A surface made largely of loops, rich in proline, alanine and valine, poses an awkward problem for a binder. Its small nonpolar side chains offer little to bury, while the backbone groups and polar residues among them need new hydrogen-bonding partners once water is displaced. The site studied here, on a DUF4232 domain-containing protein from Brachybacterium, combined such loops with a few strand residues.

The target sequence was: MKELSFDETAPVADELVVEVVAVDSVTAGRDIPGEVRGPAVKVQIQVENVGDRPVDTSGASVNLTYGDDDRIPAPAVVDDTSAVLPFSLEPGDTAVATYTFSVPLDYAGNVRIMVDVLAEEPDVVFTGPRP

The starting design, an 84-residue minibinder, was: HEEEEEELEIDLEIEDEKGRVVLRVEIELPEDADEEERKEFLEAVRIYISNVKFLLKMYEDNPKIRVQLLIILVKLLRFLAKNQ

Backbone model:
Amino acid sequence: MKELSFDETAPVADELVVEVVAVDSVTAGRDIPGEVRGPAVKVQIQVENVGDRPVDTSGASVNLTYGDDDRIPAPAVVDDTSAVLPFSLEPGDTAVATYTFSVPLDYAGNVRIMVDVLAEEPDVVFTGPRP
Amino acid sequence: HEEEEEELEIDLEIEDEKGRVVLRVEIELPEDADEEERKEFLEAVRIYISNVKFLLKMYEDNPKIRVQLLIILVKLLRFLAKNQ
Repeated sequence: MKELSFDETAPVADELVVEVVAVDSVTAGRDIPGEVRGPAVKVQIQVENVGDRPVDTSGASVNLTYGDDDRIPAPAVVDDTSAVLPFSLEPGDTAVATYTFSVPLDYAGNVRIMVDVLAEEPDVVFTGPRP
Repeated sequence: HEEEEEELEIDLEIEDEKGRVVLRVEIELPEDADEEERKEFLEAVRIYISNVKFLLKMYEDNPKIRVQLLIILVKLLRFLAKNQ
């Protein structure tokens, strides 16, 4: 498992390049009755196919932990800004996935963003300060 | 007969042993959803599957949490298969 800062890029399997485009503090959740809105971190991950054949990205995943050594998994929050990678990424194409995770407002430590774009490859881990 | 009210719905939380919420799944697809609503529903299902699979790795040694996660994962996979 390779740990990177938010401004680094990660090659995966000679086919993909993964990077963090944005990490933002937001208030997340739908604004409807009975819905819980709360402090969250919105993560935008860019994936580029730098190879010469289509890549199956339908199984890709992004997750976040906070709490430093406690490695607390943040629940995913889905809203109208959320976007998964396409099922397939053509050679030369770039896509951006947007994921939102519930993180307490007063947590000021680092967050760890785990990106799994290819099942047989190690996850990419980006670490940096909670925004 | 074409107005069957079949709502695909999950509304639940899972807590760890310290009472912290580690999963929150809230999703619904009304029977009369249009194409855009179905697309948004399937994207949400994929995001929640990602979250659940990650938690299964983190809690590999916790059978109580893993049973709950597997039940939820099966439901989410059914939603995905049924609506594609």

All structures described below, and every gain, loss or lack of change in binding, were estimated by computation rather than measured. The binder met the site mainly through its first helix, supported by its second strand and the preceding loop. Each mutant was made from the best design so far and compared with it, and substitutions always refer to the binder.

The first mutant, R24K, altered a strand arginine that only grazed target P75 and A76. Scored against the target, it showed no change in predicted affinity. Lysine kept the charge and the same marginal contacts, suggesting that the guanidinium group had contributed little. The starting design was retained.

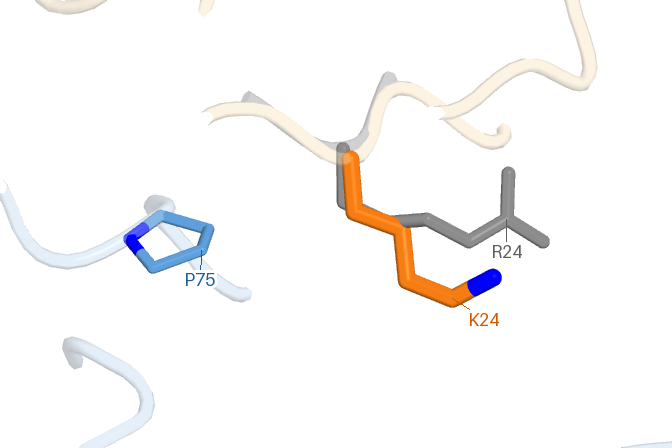
R24K beside target P75, with the old side chain in gray, the new one in orange and the target in blue. Each close-up shows one of several predicted models, with close polar atoms joined by dashes; a bond that most other predictions lack is treated as absent in the text.

In R24N/E26R/E43D/R46M, the R24 change was joined by substitutions at E26, which formed a salt bridge with target R30 close to target E35; at E43, which rested on target A83 and V84; and at R46, which lay against target F87. This mutant was predicted to bind less well. N24 and R26 found no stable partners, the shorter D43 hardly reached the target, and M46 met target V84 and F87. The binder shifted, gaining contacts through Y48 but losing those of R20 with target I72 and V22 with target P73. No single substitution could be blamed.

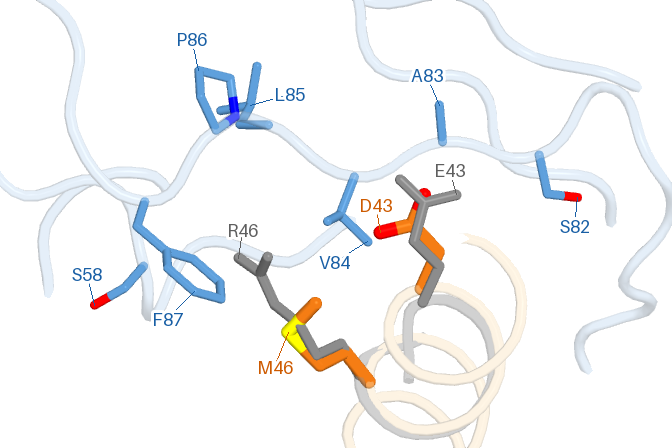
R46M and E43D near target S82, A83, V84 and F87.

R24L/E43Y/I47Y/N51Y reached the middle of the helix. There I47 sat against target V78, V84 and Y99, and N51 hydrogen-bonded to target N63 and the backbone of target A76. The resulting complex was predicted to be far looser, and no reliable binding arrangement emerged. The bulky tyrosines may have crowded a face fitted to smaller residues, although their effects could not be separated.

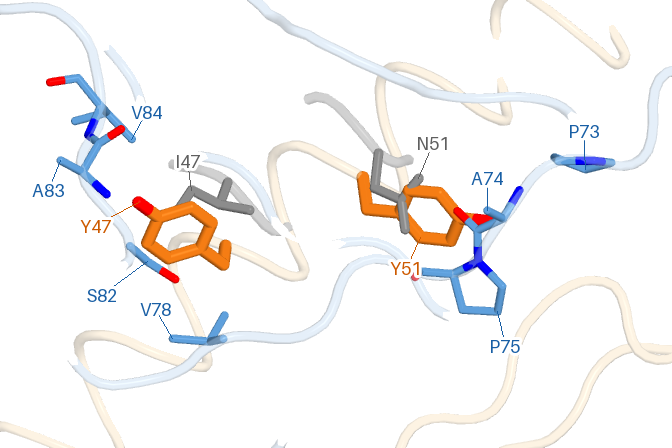
I47Y and N51Y with target P75, V78 and V84.

Y59V replaced a helix tyrosine that lay against target P73. Predicted recognition of the target was much poorer, and the binder could not be placed with confidence. Aromatic rings stack well on proline, whereas valine is short and less suited to a helix, so the change plausibly removed support from this end of the interface.

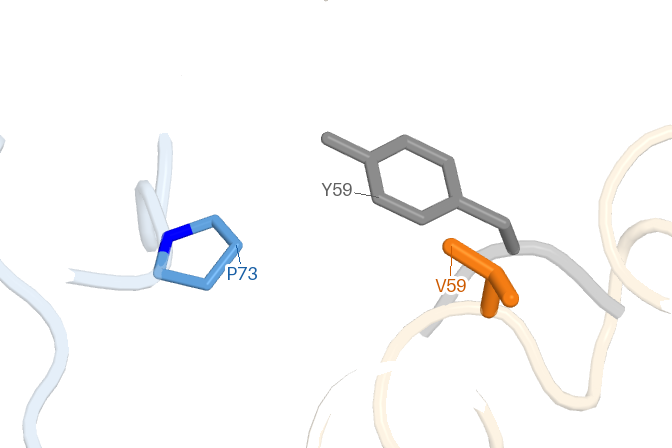
Y59V beside target P73.

V21I/L23M/F54R/L55E changed V21 and L23, both at the fringe of target P75, together with F54, which covered target N63, T65 and M114, and L55, which touched target P73. Much weaker binding was computed, with no dependable model of the complex. Burying charges where nonpolar helix residues had been was a likely cost, but the other substitutions may have contributed.

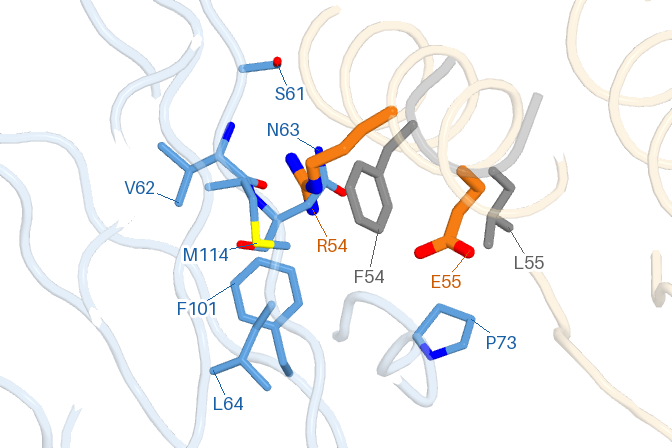
F54R and L55E, laid onto the earlier design's pose, near target N63, P73 and M114.

R46L/I47L/S50N/L55I combined changes at the helix contacts R46, I47 and L55 with one at S50, which lay on target S61 and hydrogen-bonded to target N63. In the calculations, the set seemed unfavorable to binding. L47 and I55 kept their predecessors' partners, but L46 lost target F87, and N50 bonded to the backbone of target A60 instead of to target N63. Either loss could have mattered. The starting design remained the reference.

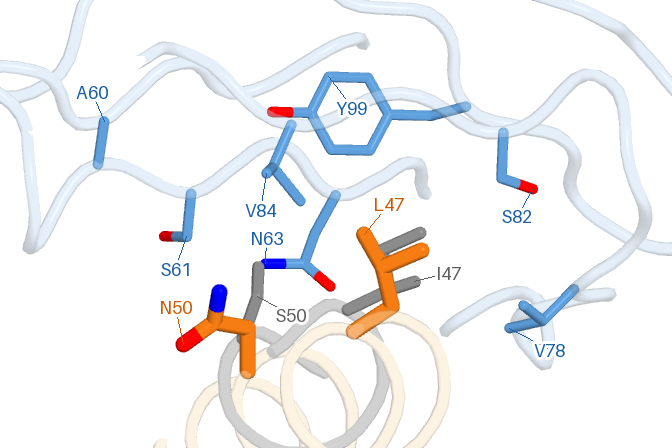
I47L and S50N among target A60, S61, N63, V78, V84 and Y99.

E43K reversed the charge of the helix residue resting on target A83 and V84. Against the target, it registered a gain in predicted affinity. K43 hydrogen-bonded to the backbone of target D79 and S82 while lying along target S82 and V84. A lysine can donate hydrogen bonds to backbone carbonyls, as glutamate cannot, and its charge probably suited a loop bearing target D79 and D80. This mutant became the best design so far.

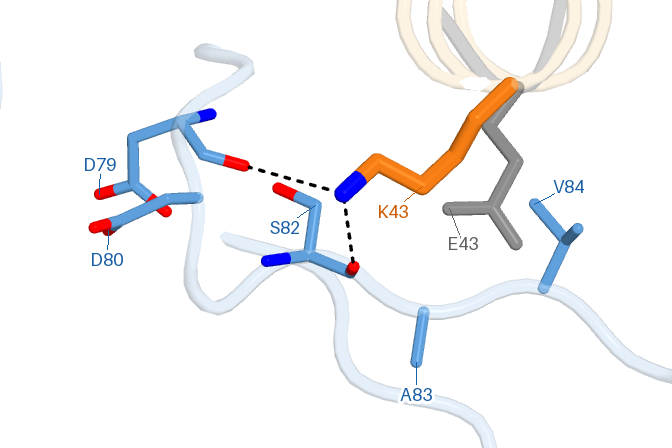
E43K beside target D79, D80, S82, A83 and V84.

On that background, E26R replaced the glutamate lying between the opposite charges of target R30 and E35. The mutant was expected to bind about as well as its parent. R26 gave up the salt bridge and hydrogen-bonded to the backbone of target G34. With mixed charges nearby, either residue may have met offsetting attraction and repulsion. The substitution was set aside.

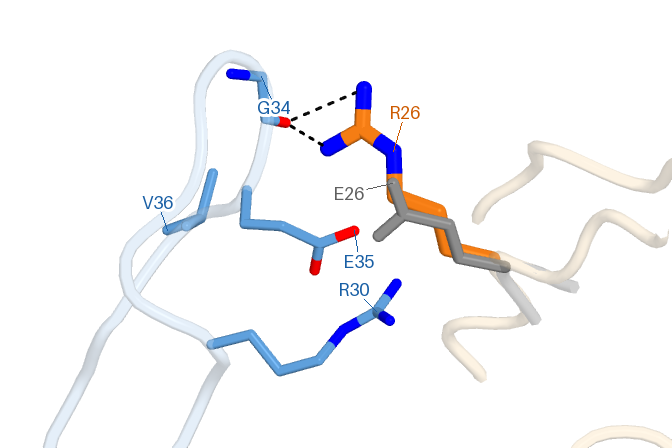
E26R near target R30, G34 and E35.

Y59M returned to the tyrosine on target P73. The modelled complex was much looser than that of the best design so far. M59 made no lasting contact, and the binder moved, separating R20 from target I72, V22 from target P73 and E26 from target R30. Together with the valine result, this suggested that hydrophobicity was insufficient here and that the flat ring helped to seat the binder.

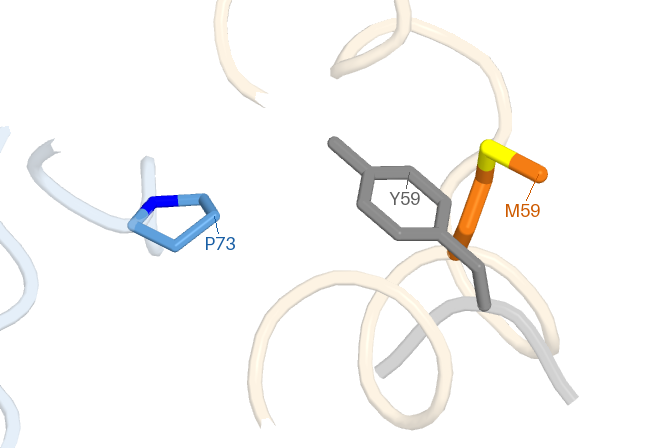
Y59M beside target P73.

L23I exchanged a strand leucine that scarcely reached target P75 for its isomer. Predicted recognition fell sharply. I23 made fuller contact with target P75, and Y48 and N51 gained backbone hydrogen bonds, but R20 and V22 lost their hold on target I72 and P73, and K43 no longer lay against target S82. A closer local contact had apparently come at the expense of the wider fit.

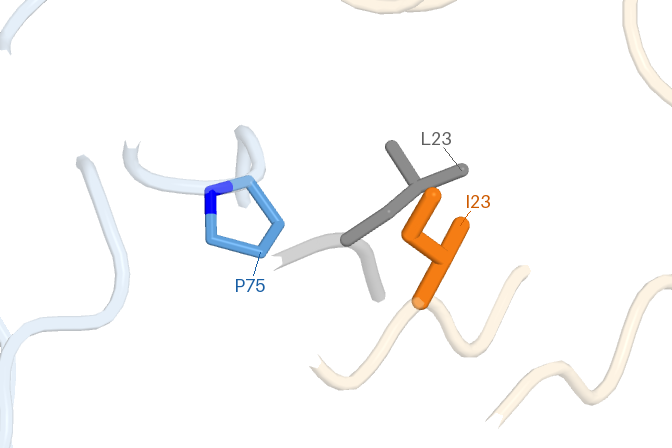
L23I at target P75, with the old binder laid onto the new pose.

L23D placed a carboxylate at the same lightly engaged position. Here the computation gave much weaker binding. D23 also settled against target P75, with the same losses at R20, V22 and K43. Since such different side chains caused similar damage, the particular shape of leucine probably mattered, perhaps in positioning the binder's own strand.

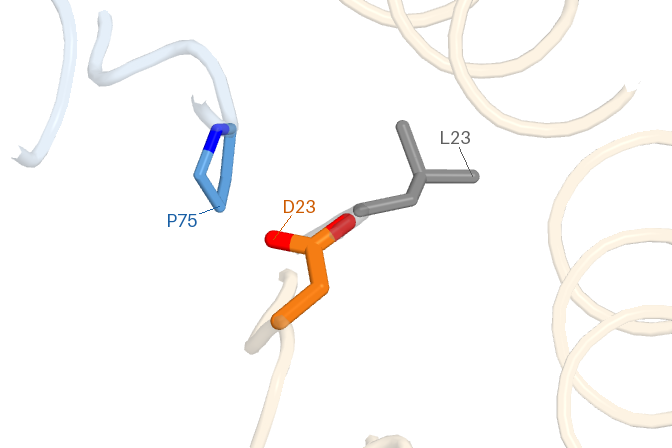
L23D beside target P75.

V21A/V22F/E26I/F54Y altered V21 and V22 beside target P73, the salt-bridging E26, and F54 over target N63, T65 and M114. The combination appeared strongly unfavorable to predicted binding. A21, F22 and Y54 kept the former partners, and I26 met target I32 and E35, with a backbone hydrogen bond to target R30. Y59, however, lost target P73, possibly crowded out by the larger F22. The cause was not isolated.

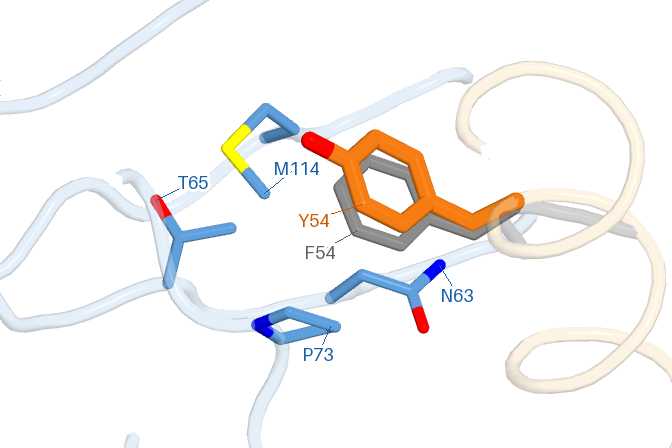
F54Y with target N63, T65, P73 and M114.

R24Q removed the charge from the arginine bordering target P75 and A76. Its estimated affinity was essentially unchanged. Q24 remained just as peripheral, implying that a positive charge was unnecessary there. The design bearing E43K alone was kept.

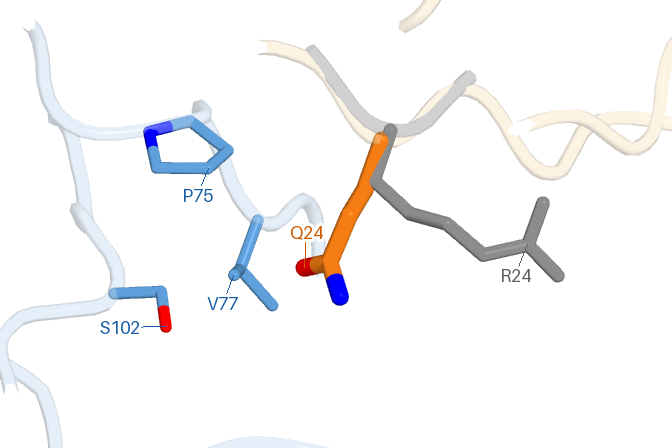
R24Q near target P75, V77 and S102.

N51L replaced the amide bonded to target N63 and the backbone of target A76 with a nonpolar group of similar size. This mutant was predicted to bind far more weakly. L51 touched target P75 but could form no side-chain hydrogen bonds, and Y59 again lost target P73. Covering polar target groups without satisfying them was the likely penalty.

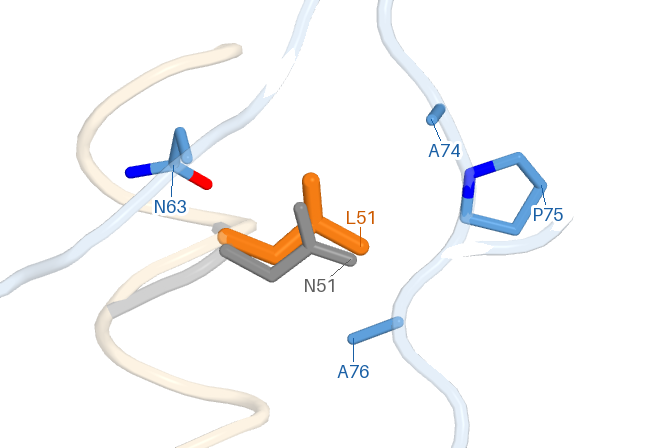
N51L among target N63, A74, P75 and A76.

E26R/S50G/M58H/Y59F changed the salt-bridging E26; S50, which now touched target S61 and bonded to target V62 and N63; and M58 and Y59, both against target P73. The complex was predicted to be tighter than that of the best design so far. H58 hydrogen-bonded to the backbone of target R71 and lay against target R71 and P73, while G50 kept a backbone bond to target N63. Elsewhere, R46 gained a bond to the backbone of target S58, and F54 reached target P73. F59 preserved the ring but only brushed that proline, and R26 sat near the like charge of target R30.

The histidine bond and a closer approach allowed by glycine were plausible explanations, though neither was tested alone, and E26R by itself had been neutral. All four substitutions were carried forward with E43K.

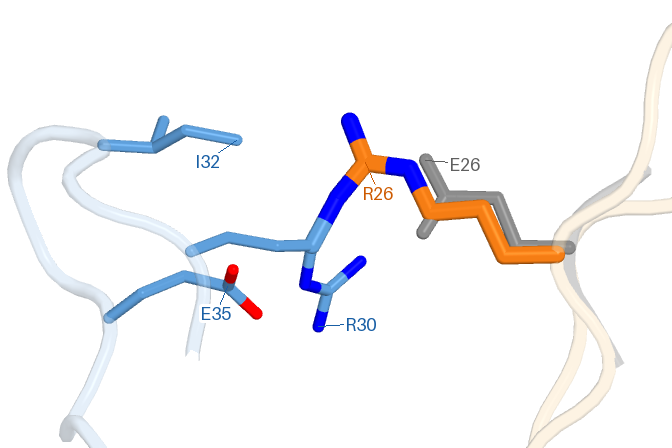
E26R near target R30, I32 and E35.

R20K/R46K/G50D/F54M altered R20 on target I72; R46, which bonded to the backbone of target S58 and L85; G50 at target N63; and F54 over target N63, T65, P73 and M114. Recognition was computed to be far poorer, and no credible placement was found. An aspartate may not have fitted where glycine approached the target, and the lysines and methionine may have imitated their predecessors poorly, but these possibilities could not be distinguished.

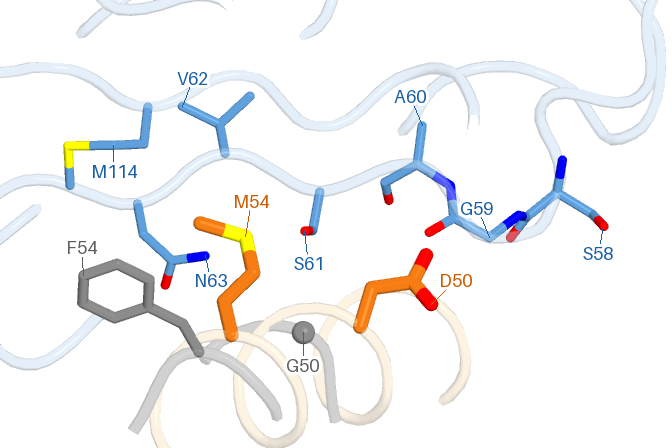
F54M and G50D, laid onto the earlier design's pose, near target S61, N63 and M114.

R24N, now tested alone, shortened the side chain skirting target P75 and A76. Computed binding was practically unaltered. N24 kept the same slight contacts, as lysine and glutamine had, so this substitution was unlikely to have driven the earlier loss with R24N/E26R/E43D/R46M. It was not adopted.

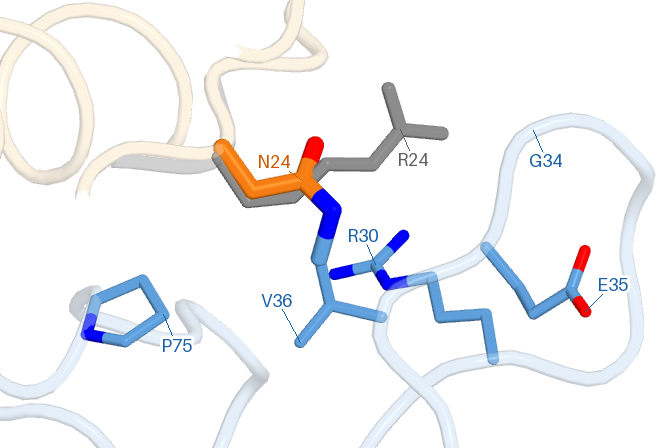
R24N with target R30, E35 and P75.

D11G/R20S/V22L/F54G combined a change at D11, which had no consistent target partner, with changes at R20 on target I72, V22 on target P73 and the broadly engaged F54. The set seemed detrimental to predicted binding. L22 retained target P73, but S20 lost target I72 and G54 only skimmed target N63. A new salt bridge between binder K57 and target D116 apparently failed to repay the lost packing, and the mutant was discarded.

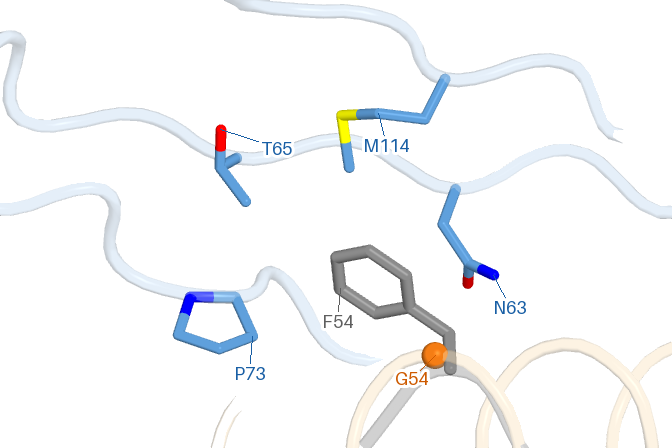
F54G with target N63, T65, P73 and M114.

The best design overall was therefore E26R/E43K/S50G/M58H/Y59F. It was predicted to bind better than the starting design, through a confidently modelled interface.

Its sequence was: HEEEEEELEIDLEIEDEKGRVVLRVRIELPEDADEEERKEFLKAVRIYIGNVKFLLKHFEDNPKIRVQLLIILVKLLRFLAKNQ

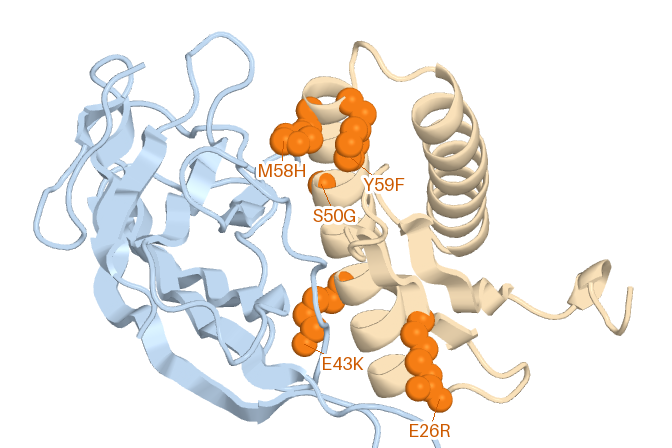
The final complex, with the target in pale blue, the binder in pale orange and side chains that differ from the start as orange spheres.

Taken together, the predictions favored a helix that paired nonpolar packing with hydrogen bonds to the target's backbone. The clearest preferences were for lysine over glutamate at binder position 43, beside the acidic loop; asparagine at 51, facing target N63 and A76; leucine at 23; and an aromatic ring at 59, near target P73. Evidence from combined substitutions also supported arginine at 46, isoleucine at 47 against target V78, V84 and Y99, glycine at 50, phenylalanine at 54 and histidine at 58, with binder R20, V22 and L55 holding target I72 and P73. Binder position 24 accepted several polar residues, and 26 accepted either charge. The predictions argued against a nonpolar residue at 51, loss of the ring at 59 and even conservative change at 23, and less directly against added bulk or charge in the middle of the helix face.